Substitutions in a nanobody against a snail C-type lectin domain

The target is a C-type lectin domain-containing protein from Biomphalaria glabrata: MKYIQLQLIFLSLEILYLGGQRVNLQIKCRKFGYEMQTLRSATKCLSWNRDNVTFTEAKEHCEANGGFLATFKTEDEVALATTSKIWHFWVGLDDMQSQGMYRWHDDGTIAQNVKDIFKFQDMTRRPISADCASFMPSFSSHILTFCDTKAGFVCEIRAAS

The starting binder is a nanobody, numbered sequentially along its chain: QVQLVESGGGSVQAGGSLRLSCVASGDGIRINKVGWFRQAPGKEREGVAALFNRDGRTYYADSVKGRFTVSLDNAKNTVYLQMNSLKPEDTALYYCAAALLDEDGEPIGDQFDYWGQGTQVTVSA

Computed backbone of the complex, before any changes:
Amino acid sequence: MKYIQLQLIFLSLEILYLGGQRVNLQIKCRKFGYEMQTLRSATKCLSWNRDNVTFTEAKEHCEANGGFLATFKTEDEVALATTSKIWHFWVGLDDMQSQGMYRWHDDGTIAQNVKDIFKFQDMTRRPISADCASFMPSFSSHILTFCDTKAGFVCEIRAAS
Amino acid sequence: QVQLVESGGGSVQAGGSLRLSCVASGDGIRINKVGWFRQAPGKEREGVAALFNRDGRTYYADSVKGRFTVSLDNAKNTVYLQMNSLKPEDTALYYCAAALLDEDGEPIGDQFDYWGQGTQVTVSA
């Protein structure tokens, strides 16, 4: 009986913690005027920016608001990015730390299956210089782009930041 | 007064070829990025091909890769779409769209803000 009561208390604390994180995200999202989107895989709080800026300018803008360049990893997240009216925009993926090793900005993990991510490019014939990821909704795909190219950008914020 | 004007559309049998042109006109302007887009009846507009003028990098939709080629003549501010091995599924209204620079190399507008009126491509089985 005591183990079942402890498990119920622990489960209740987990539910309260998760509920609190969602409320904190809503508050933070509204504070910055960001758009909240609920997907099957995640809840995302996004700001869509049409201003033409370099990758670094976009990254710094997003970080100044307590966020990061948005990431779109799953099919439903890519579908969300595809709905954008911004024709070409920066996203949070680059190989600036280690050429050929693309890191997601949200969690620092190395992207797997980059040929599936950048499906319109021959990844075996890439230039030596560091590249940054952008997204083109009309192609429903991430695009590798020189980091000093001017494009729109999307910022994302999360509750734990 | 910036204008994009498409031409070269028409009717062709399956397996045939067409070459579309898009002329960007305006004093002191240059093409920064250009894209070809298409819309079939009852479908959403989709990207076909893109070219980034800075380094000549090109991108193609999977459905046209190996059959279509985008190229740019900077002297004429003219972008081309060479369409080979055409299929009935390629039937659509084709648009060019561009991001442009002024004579000082500064962006004019935001993204693909300048669009042509479209040219029809019809491919018979």
């Amino acid at each position: 009986m005591k183990y079942i009561q402890l498990q119920l208390i622990f489960l209740s604390l987990e539910i309260l913690y998760l509920g609190g994180q969602r409320v904190n995200l809503q508050i933070k999202c509204r504070k910055f005027g960001y758009e909240m989107q609920t997907l099957r895989s995640a809840t995302k709080c996004l700001s869509w920016n049409r201003d033409n800026v370099t990758f670094t300018e976009a990254k710094e803008h997003c970080e100044a608001n307590g966020g990061f360049l948005a990431t779109f990893k799953t099919e439903d997240e890519v579908a969300l990015a595809t709905t954008s009216k911004i024709w070409h925009f920066w996203v949070g993926l680059d190989d600036m730390q280690s050429q050929g090793m693309y890191r997601w900005h949200d969690d620092g993990t190395i992207a797997q299956n980059v040929k599936d991510i950048f499906k319109f490019q021959d990844m075996t014939r890439r230039p030596i210089s560091a590249d940054c990821a952008s997204f083109m909704p009309s192609f429903s795909s991430h695009i590798l782009t020189f980091c000093d190219t001017k494009a729109g950008f999307v910022c994302e914020i999360r509750a734990a930041s | 007064q910036v204008q994009l004007v498409e031409s070269g559309g028409g009717s062709v049998q399956a397996g045939g070829s067409l070459r579309l042109s898009c002329v960007a006109s305006g004093d002191g302007i240059r093409i920064n990025k250009v894209g070809w887009f298409r819309q079939a009846p009852g479908k959403e507009r989709e990207g076909v091909a893109a070219l980034f003028n800075r380094d000549g990098r090109t991108y193609y939709a999977d459905s046209v890769k190996g059959r279509f080629t985008v190229s740019l003549d900077n002297a004429k501010n003219t972008v081309y779409l060479q369409m080979n091995s055409l299929k009935p599924e390629d039937t659509a209204l084709y648009y060019c769209a561009a991001a442009l620079l002024d004579e000082d190399g500064e962006p004019i507008g935001d993204q693909f803000d300048y669009w042509g009126q479209g040219t029809q491509v019809t491919v018979s089985a």

All structures and outcomes here are computed rather than measured, so each statement about binding is a prediction drawn from a model of the interface.

The first mutant changes binder Phe52 to His, in CDR2, and is predicted to be harmful. Histidine offers a smaller, more polar ring, but neither this mutant nor the starting design can be placed reliably on the target, so contacts cannot explain the result. Phe52 stays.

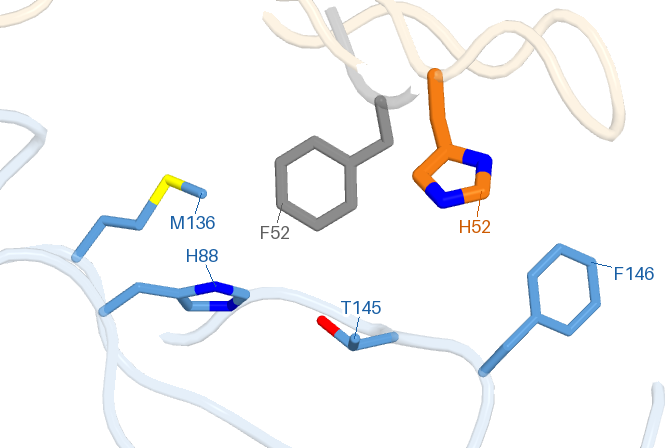
Binder Phe52 to His, with the old side chain in gray, the new one in orange, and target His88, Met136, Thr145 and Phe146 in blue. In every panel, a dashed line is a polar contact in that particular model; the text goes by what most predictions agree on, which may be fewer bonds.

Changing binder Lys33 to Leu in CDR1 together with Asp55 to Asn in CDR2 comes out behind the starting design in the prediction. Both substitutions remove a charge, but the binding mode remains uncertain and neither can be singled out. Neither is kept.

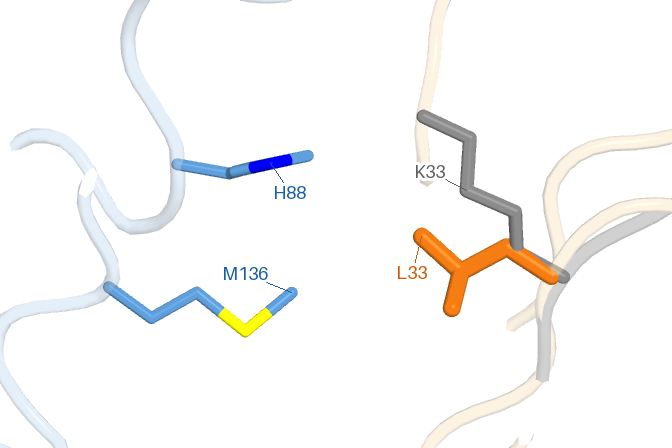
Binder Lys33 to Leu near target His88 and Met136, with the old binder laid onto the new pose.

With binder Ala99 to Leu, in CDR3, predicted affinity increases greatly. The nanobody now takes up a defined position, with Leu99 lying against target Asn52. The longer, branched side chain plausibly supplies packing surface that the methyl group of alanine cannot. This mutant becomes the best design so far.

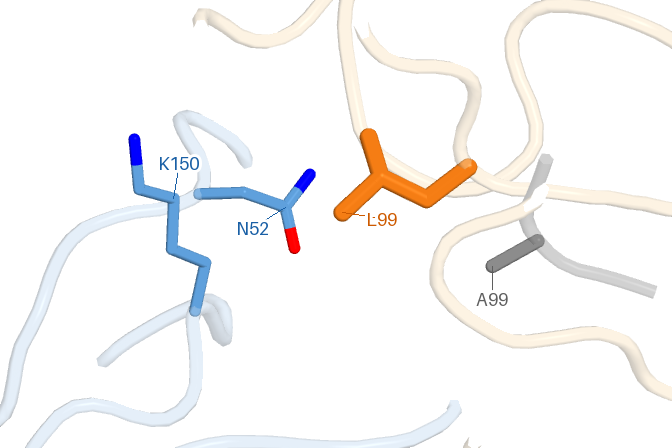
Binder Ala99 to Leu, shown with target Asn52 and Lys150.

Adding binder Arg57 to Leu in CDR2 and Phe112 to Glu in CDR3 is predicted to stabilize the complex strongly. Arg57 forms a hydrogen bond to the backbone of target Leu144, whereas Leu57 rests on a largely nonpolar patch made by target Pro127, Thr145 and Phe146. Phe112 has no consistent partner, whereas Glu112 lies against the positively charged target residues Arg50 and Lys85 and forms a salt bridge with Arg50.

Elsewhere, binder Phe37 and Ala50 gain packing against target Phe139, and binder Asp55 gains a hydrogen bond to target Thr149. Binder Lys33 and Leu99 lose their contacts with target Asn52, and binder Tyr59 leaves target Met136. Each new side chain appears suited to its surroundings, though this comparison cannot divide the credit. Both are carried forward.

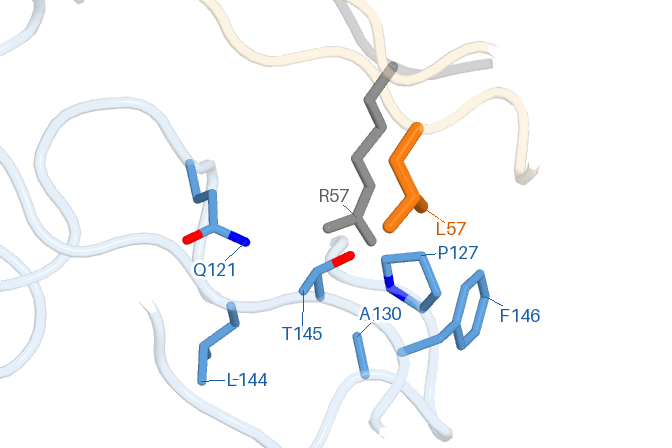
Binder Arg57 to Leu, shown with target Pro127, Leu144, Thr145 and Phe146.

Binder Pro107 to Arg, in CDR3, is computed to be highly unfavorable. Proline sits against target Asn52, while arginine only grazes that residue and target Arg50. Binder Glu112 also loses its packing against Arg50, and binder Lys65 its hydrogen bond to the backbone of target Gln121. Proline may hold the loop in a useful shape, and a positive charge probably fits poorly beside Arg50. Pro107 is retained.

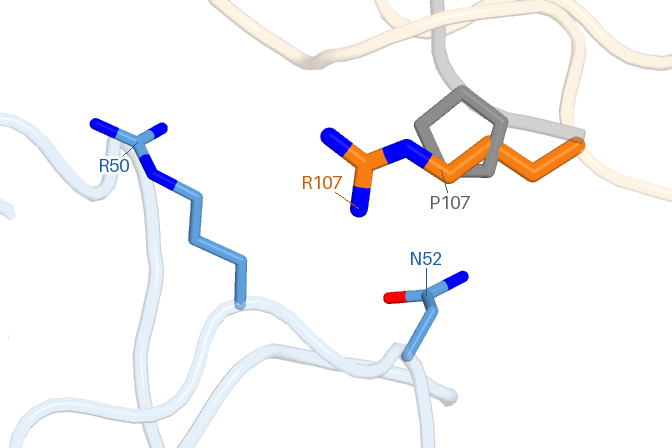
Binder Pro107 to Arg, shown with target Arg50 and Asn52.

On changing binder Phe52 to Leu, predicted affinity decreases. In the best design so far, the phenyl ring spans target His88, Met136, Ile143 and Thr145, but leucine keeps only His88. Some contacts appear elsewhere, while the salt bridge from binder Asp110 to target Arg50 is lost. Hydrophobicity alone seems insufficient at a site that accommodates a broad, flat ring, and leucine is not adopted.

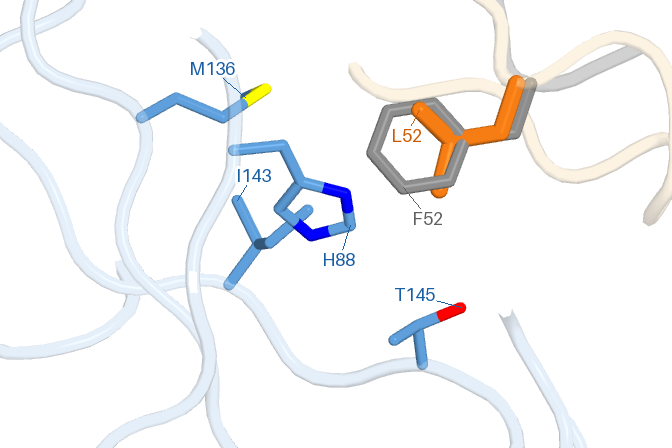
Binder Phe52 to Leu among target His88, Met136, Ile143 and Thr145.

Binder Phe52 to Val comes out far behind in the prediction. The short side chain only brushes target His88, Met136, Thr145 and Thr149, and the nanobody shifts on the target. Despite some new contacts, binder Phe37 comes away from target Ser138 and Phe139, and binder Asp55 no longer bonds to target Thr149. The larger penalty for valine than for leucine suggests that this space needs filling. Phenylalanine remains.

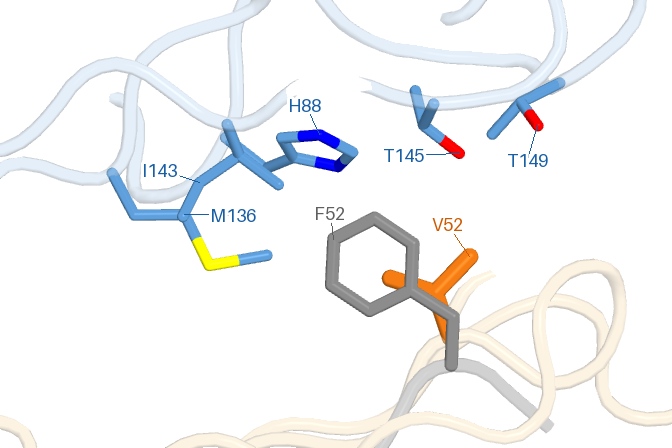
Binder Phe52 to Val among target His88, Met136, Ile143, Thr145 and Thr149.

The mutant combining binder Lys33 to Met and Glu112 to Tyr is predicted to destabilize the complex severely. Lys33 donates hydrogen bonds to target His88 and the backbone of target Lys150. Methionine preserves its packing against target Trp87 and His88 and adds target Met136, but cannot donate those bonds. Tyr112 lies against target Trp87 and gives up the salt bridge to target Arg50. Either loss of polar contact could contribute, and both substitutions are discarded.

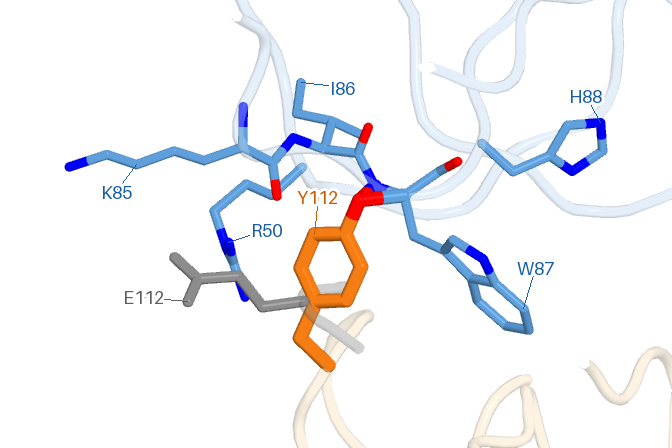
Binder Glu112 to Tyr, shown with target Arg50, Lys85, Trp87 and His88.

Returning binder Glu112 to Phe, with no other change, is predicted to be very harmful. The ring meets target Trp87 in place of Arg50 and Lys85, and binder Asp110 and Gln111 lose hydrogen bonds with target Arg50. Because binder Leu57 is still present, this mutant isolates the value of glutamate, which stays. Its charge probably anchors this stretch of CDR3 to the basic patch in a way that neither aromatic residue does.

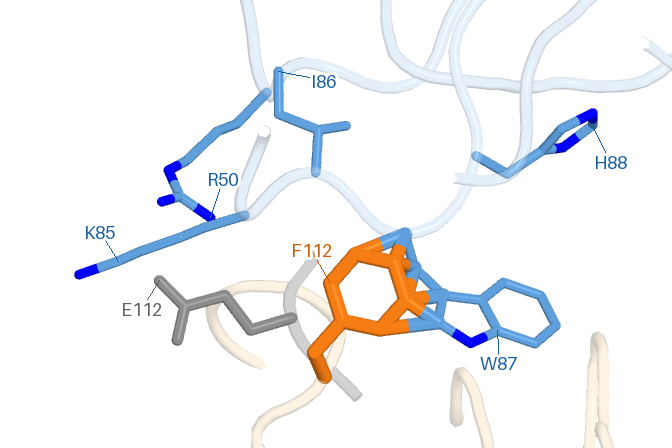
Binder Glu112 to Phe, shown with target Arg50, Lys85, Trp87 and His88.

Predicted affinity decreases sharply with binder Asp110 to Phe. Aspartate engages target Arg50 through a salt bridge, packing and a hydrogen bond from its own backbone, whereas phenylalanine scarcely reaches it. Binder Gln111 also loses its bond to the Arg50 backbone, and binder Glu112 its packing against target Lys85. The acidic residues appear to work together around Arg50, and Asp110 is kept.

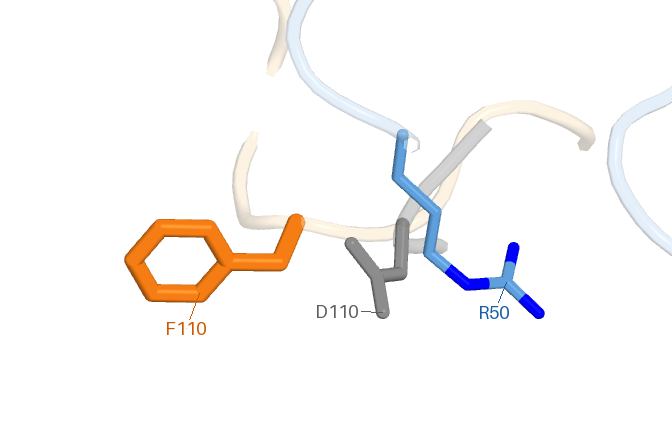
Binder Asp110 to Phe beside target Arg50.

Binder Phe52 to Arg, paired with Pro107 to Tyr, is computed to be strongly unfavorable. The pair removes both the ring seated among target His88, Met136, Ile143 and Thr145 and the proline that meets target Asn52. No dependable arrangement of the complex emerges, so the roles of the new side chains cannot be read. Neither is carried forward.

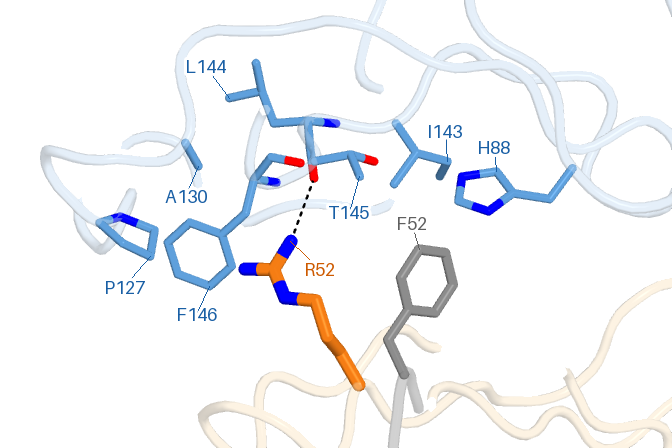
Binder Phe52 to Arg, shown with target His88, Pro127, Ile143, Thr145 and Phe146.

Binder Phe52 to Asn with Ala98 to Val falls far behind the best design so far in the prediction. Ala98, in CDR3, has only a glancing contact with target Trp87 beforehand, and the mutant's position is too uncertain to assign new contacts. Trading the ring for a small polar amide is a likely cause, given the other results at position 52, but valine may contribute. Both are set aside.

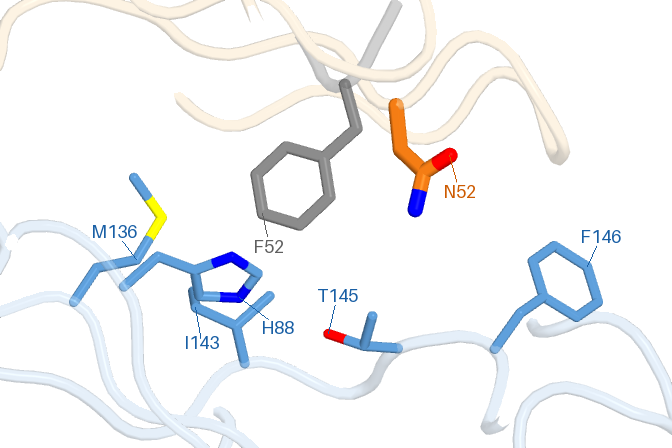
Binder Phe52 to Asn among target His88, Met136, Ile143, Thr145 and Phe146.

In CDR1, binder Asn32 to Asp together with Val34 to Pro is predicted to be helpful. Neither position makes much direct contact: Asp32 skims target Trp87 where asparagine has no steady partner, and Pro34 loses valine's faint contact with the same residue. Between them, binder Lys33 exchanges packing against Trp87 for a hydrogen bond to it from its own backbone. The benefit may therefore come from loop geometry, although it cannot be assigned to either substitution. Both enter the best design so far.

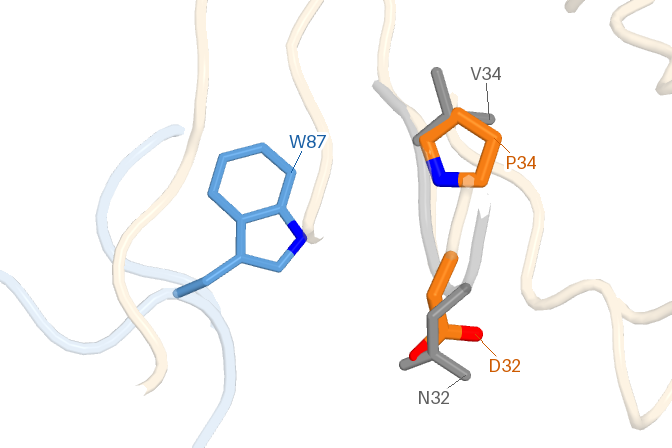
Binder Asn32 to Asp and Val34 to Pro, shown with target Trp87.

Binder Glu106 to Asp, in CDR3, is predicted to be harmless, with essentially no change. Glutamate only just reaches target Asn52, and the shorter aspartate has no lasting contact. Shortening a peripheral side chain while preserving its charge seems to matter little. The design keeps Glu106.

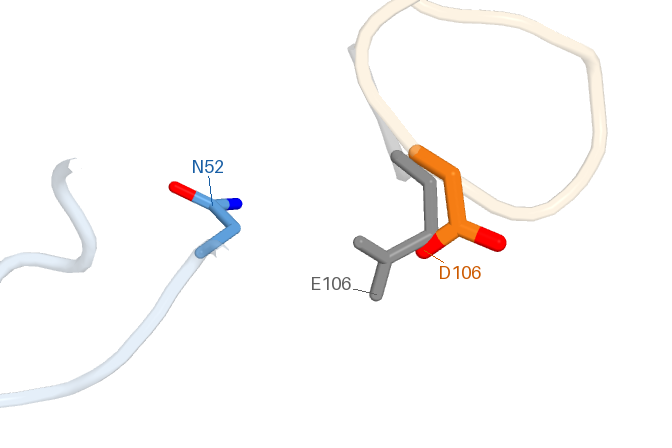
Binder Glu106 to Asp, shown with target Asn52.

Binder Leu57 to Asp with Glu106 to Pro is predicted to destabilize the complex greatly. Asp57 still touches target Pro127 and gains a hydrogen bond to target Gln121, but lacks leucine's packing against target Thr145 and Phe146. Pro106, like glutamate, hardly meets target Asn52. The nanobody moves, and although new contacts form, binder Lys33 loses its hydrogen bond to target His88, and binder Phe52 leaves target His88 and Thr145. A carboxylate probably suits the nonpolar patch poorly, but proline may also distort CDR3. Neither is retained.

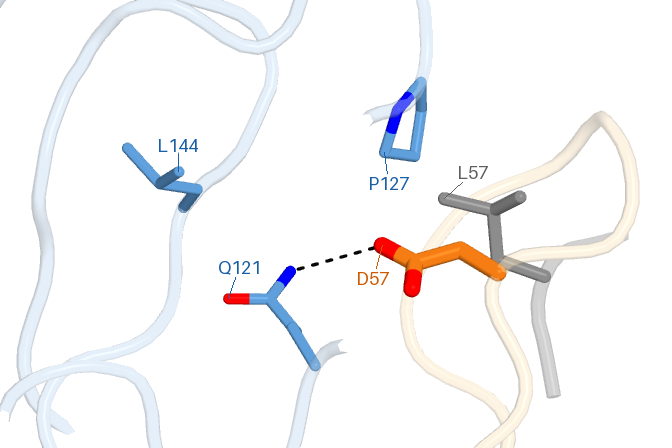
Binder Leu57 to Asp near target Gln121, Pro127 and Leu144, with the old binder laid onto the new pose.

Binder Lys33 to Arg leaves predicted affinity about the same. Arginine reproduces lysine's hydrogen bonds with target Trp87, His88 and Lys150, as well as the packing against His88, which suggests that either long, positive donor can serve. Binder Arg54 gains contacts with target Asp148, while binder Asp55 loses both its close approach to that like charge and its bond to target Thr149. Lys33 stays.

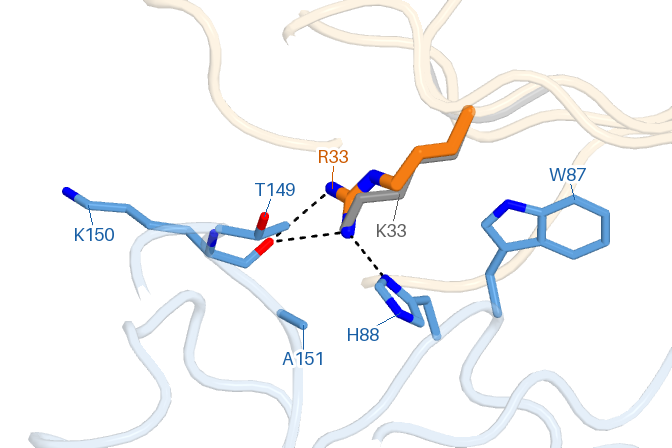
Binder Lys33 to Arg, shown with target Trp87, His88, Thr149 and Lys150.

Binder Asp113 to Leu, in CDR3, is computed to be unfavorable. Both side chains lie against target Trp87, so the local contact does not explain the difference. Binder Lys33 transfers its packing from target His88 to Trp87, and binder Ala97 loses contact with Trp87, which hints at a rearrangement around the indole ring. Asp113 is kept.

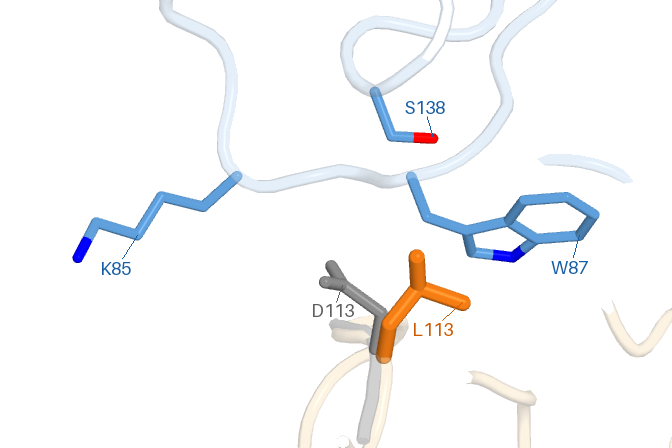
Binder Asp113 to Leu, shown with target Lys85, Trp87 and Ser138.

The best design overall carries Asn32 to Asp, Val34 to Pro, Arg57 to Leu, Ala99 to Leu and Phe112 to Glu. It comes out far ahead of the starting design in the prediction and has a confidently modeled interface.

Its sequence is: QVQLVESGGGSVQAGGSLRLSCVASGDGIRIDKPGWFRQAPGKEREGVAALFNRDGLTYYADSVKGRFTVSLDNAKNTVYLQMNSLKPEDTALYYCAALLLDEDGEPIGDQEDYWGQGTQVTVSA

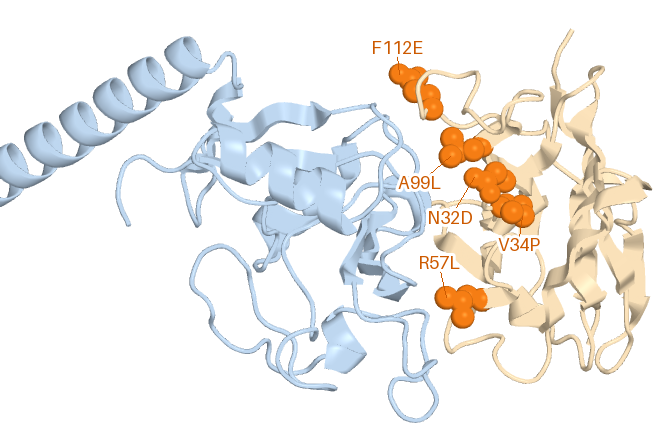
The whole final complex, with the target in pale blue, the binder in pale orange and the side chains that differ from the start as orange spheres.

The predictions favor a binder that brings acidic side chains to the target's basic patch and nonpolar ones to its hydrophobic surface. In CDR3, binder Asp110 and Glu112 form salt bridges with target Arg50, and phenylalanine at either position carries a large predicted cost. Binder Gln111 supports them with hydrogen bonds to target Arg50, Asn52 and Trp87. Proline is favored over arginine at binder position 107, against target Asn52. Leucine is strongly favored over alanine at position 99, and in the final model it joins binder Ala97 and Asp113 against target Trp87.

In CDR2, the predictions favor phenylalanine at position 52 over every alternative tried, its ring covering target His88, Met136, Ile143 and Thr145. Binder Leu57 fits target Pro127, Thr145 and Phe146, although its contribution is never isolated. Binder Phe37 and Ala50 extend the packing to target Phe139, and binder Tyr59 and Ala61 to target Phe120, though these positions are untested. In CDR1, lysine or arginine at position 33 supplies hydrogen bonds to target His88 and Lys150, and the flanking Asp32 and Pro34 are favored as a pair.

The changes to avoid, according to the predictions, are shrinking the ring at binder position 52, replacing the acids at 110 or 112 with aromatic residues, and placing arginine at 107 or leucine at 113. On the weaker evidence of paired substitutions, they also disfavor an acid at 57 and a nonpolar side chain at 33.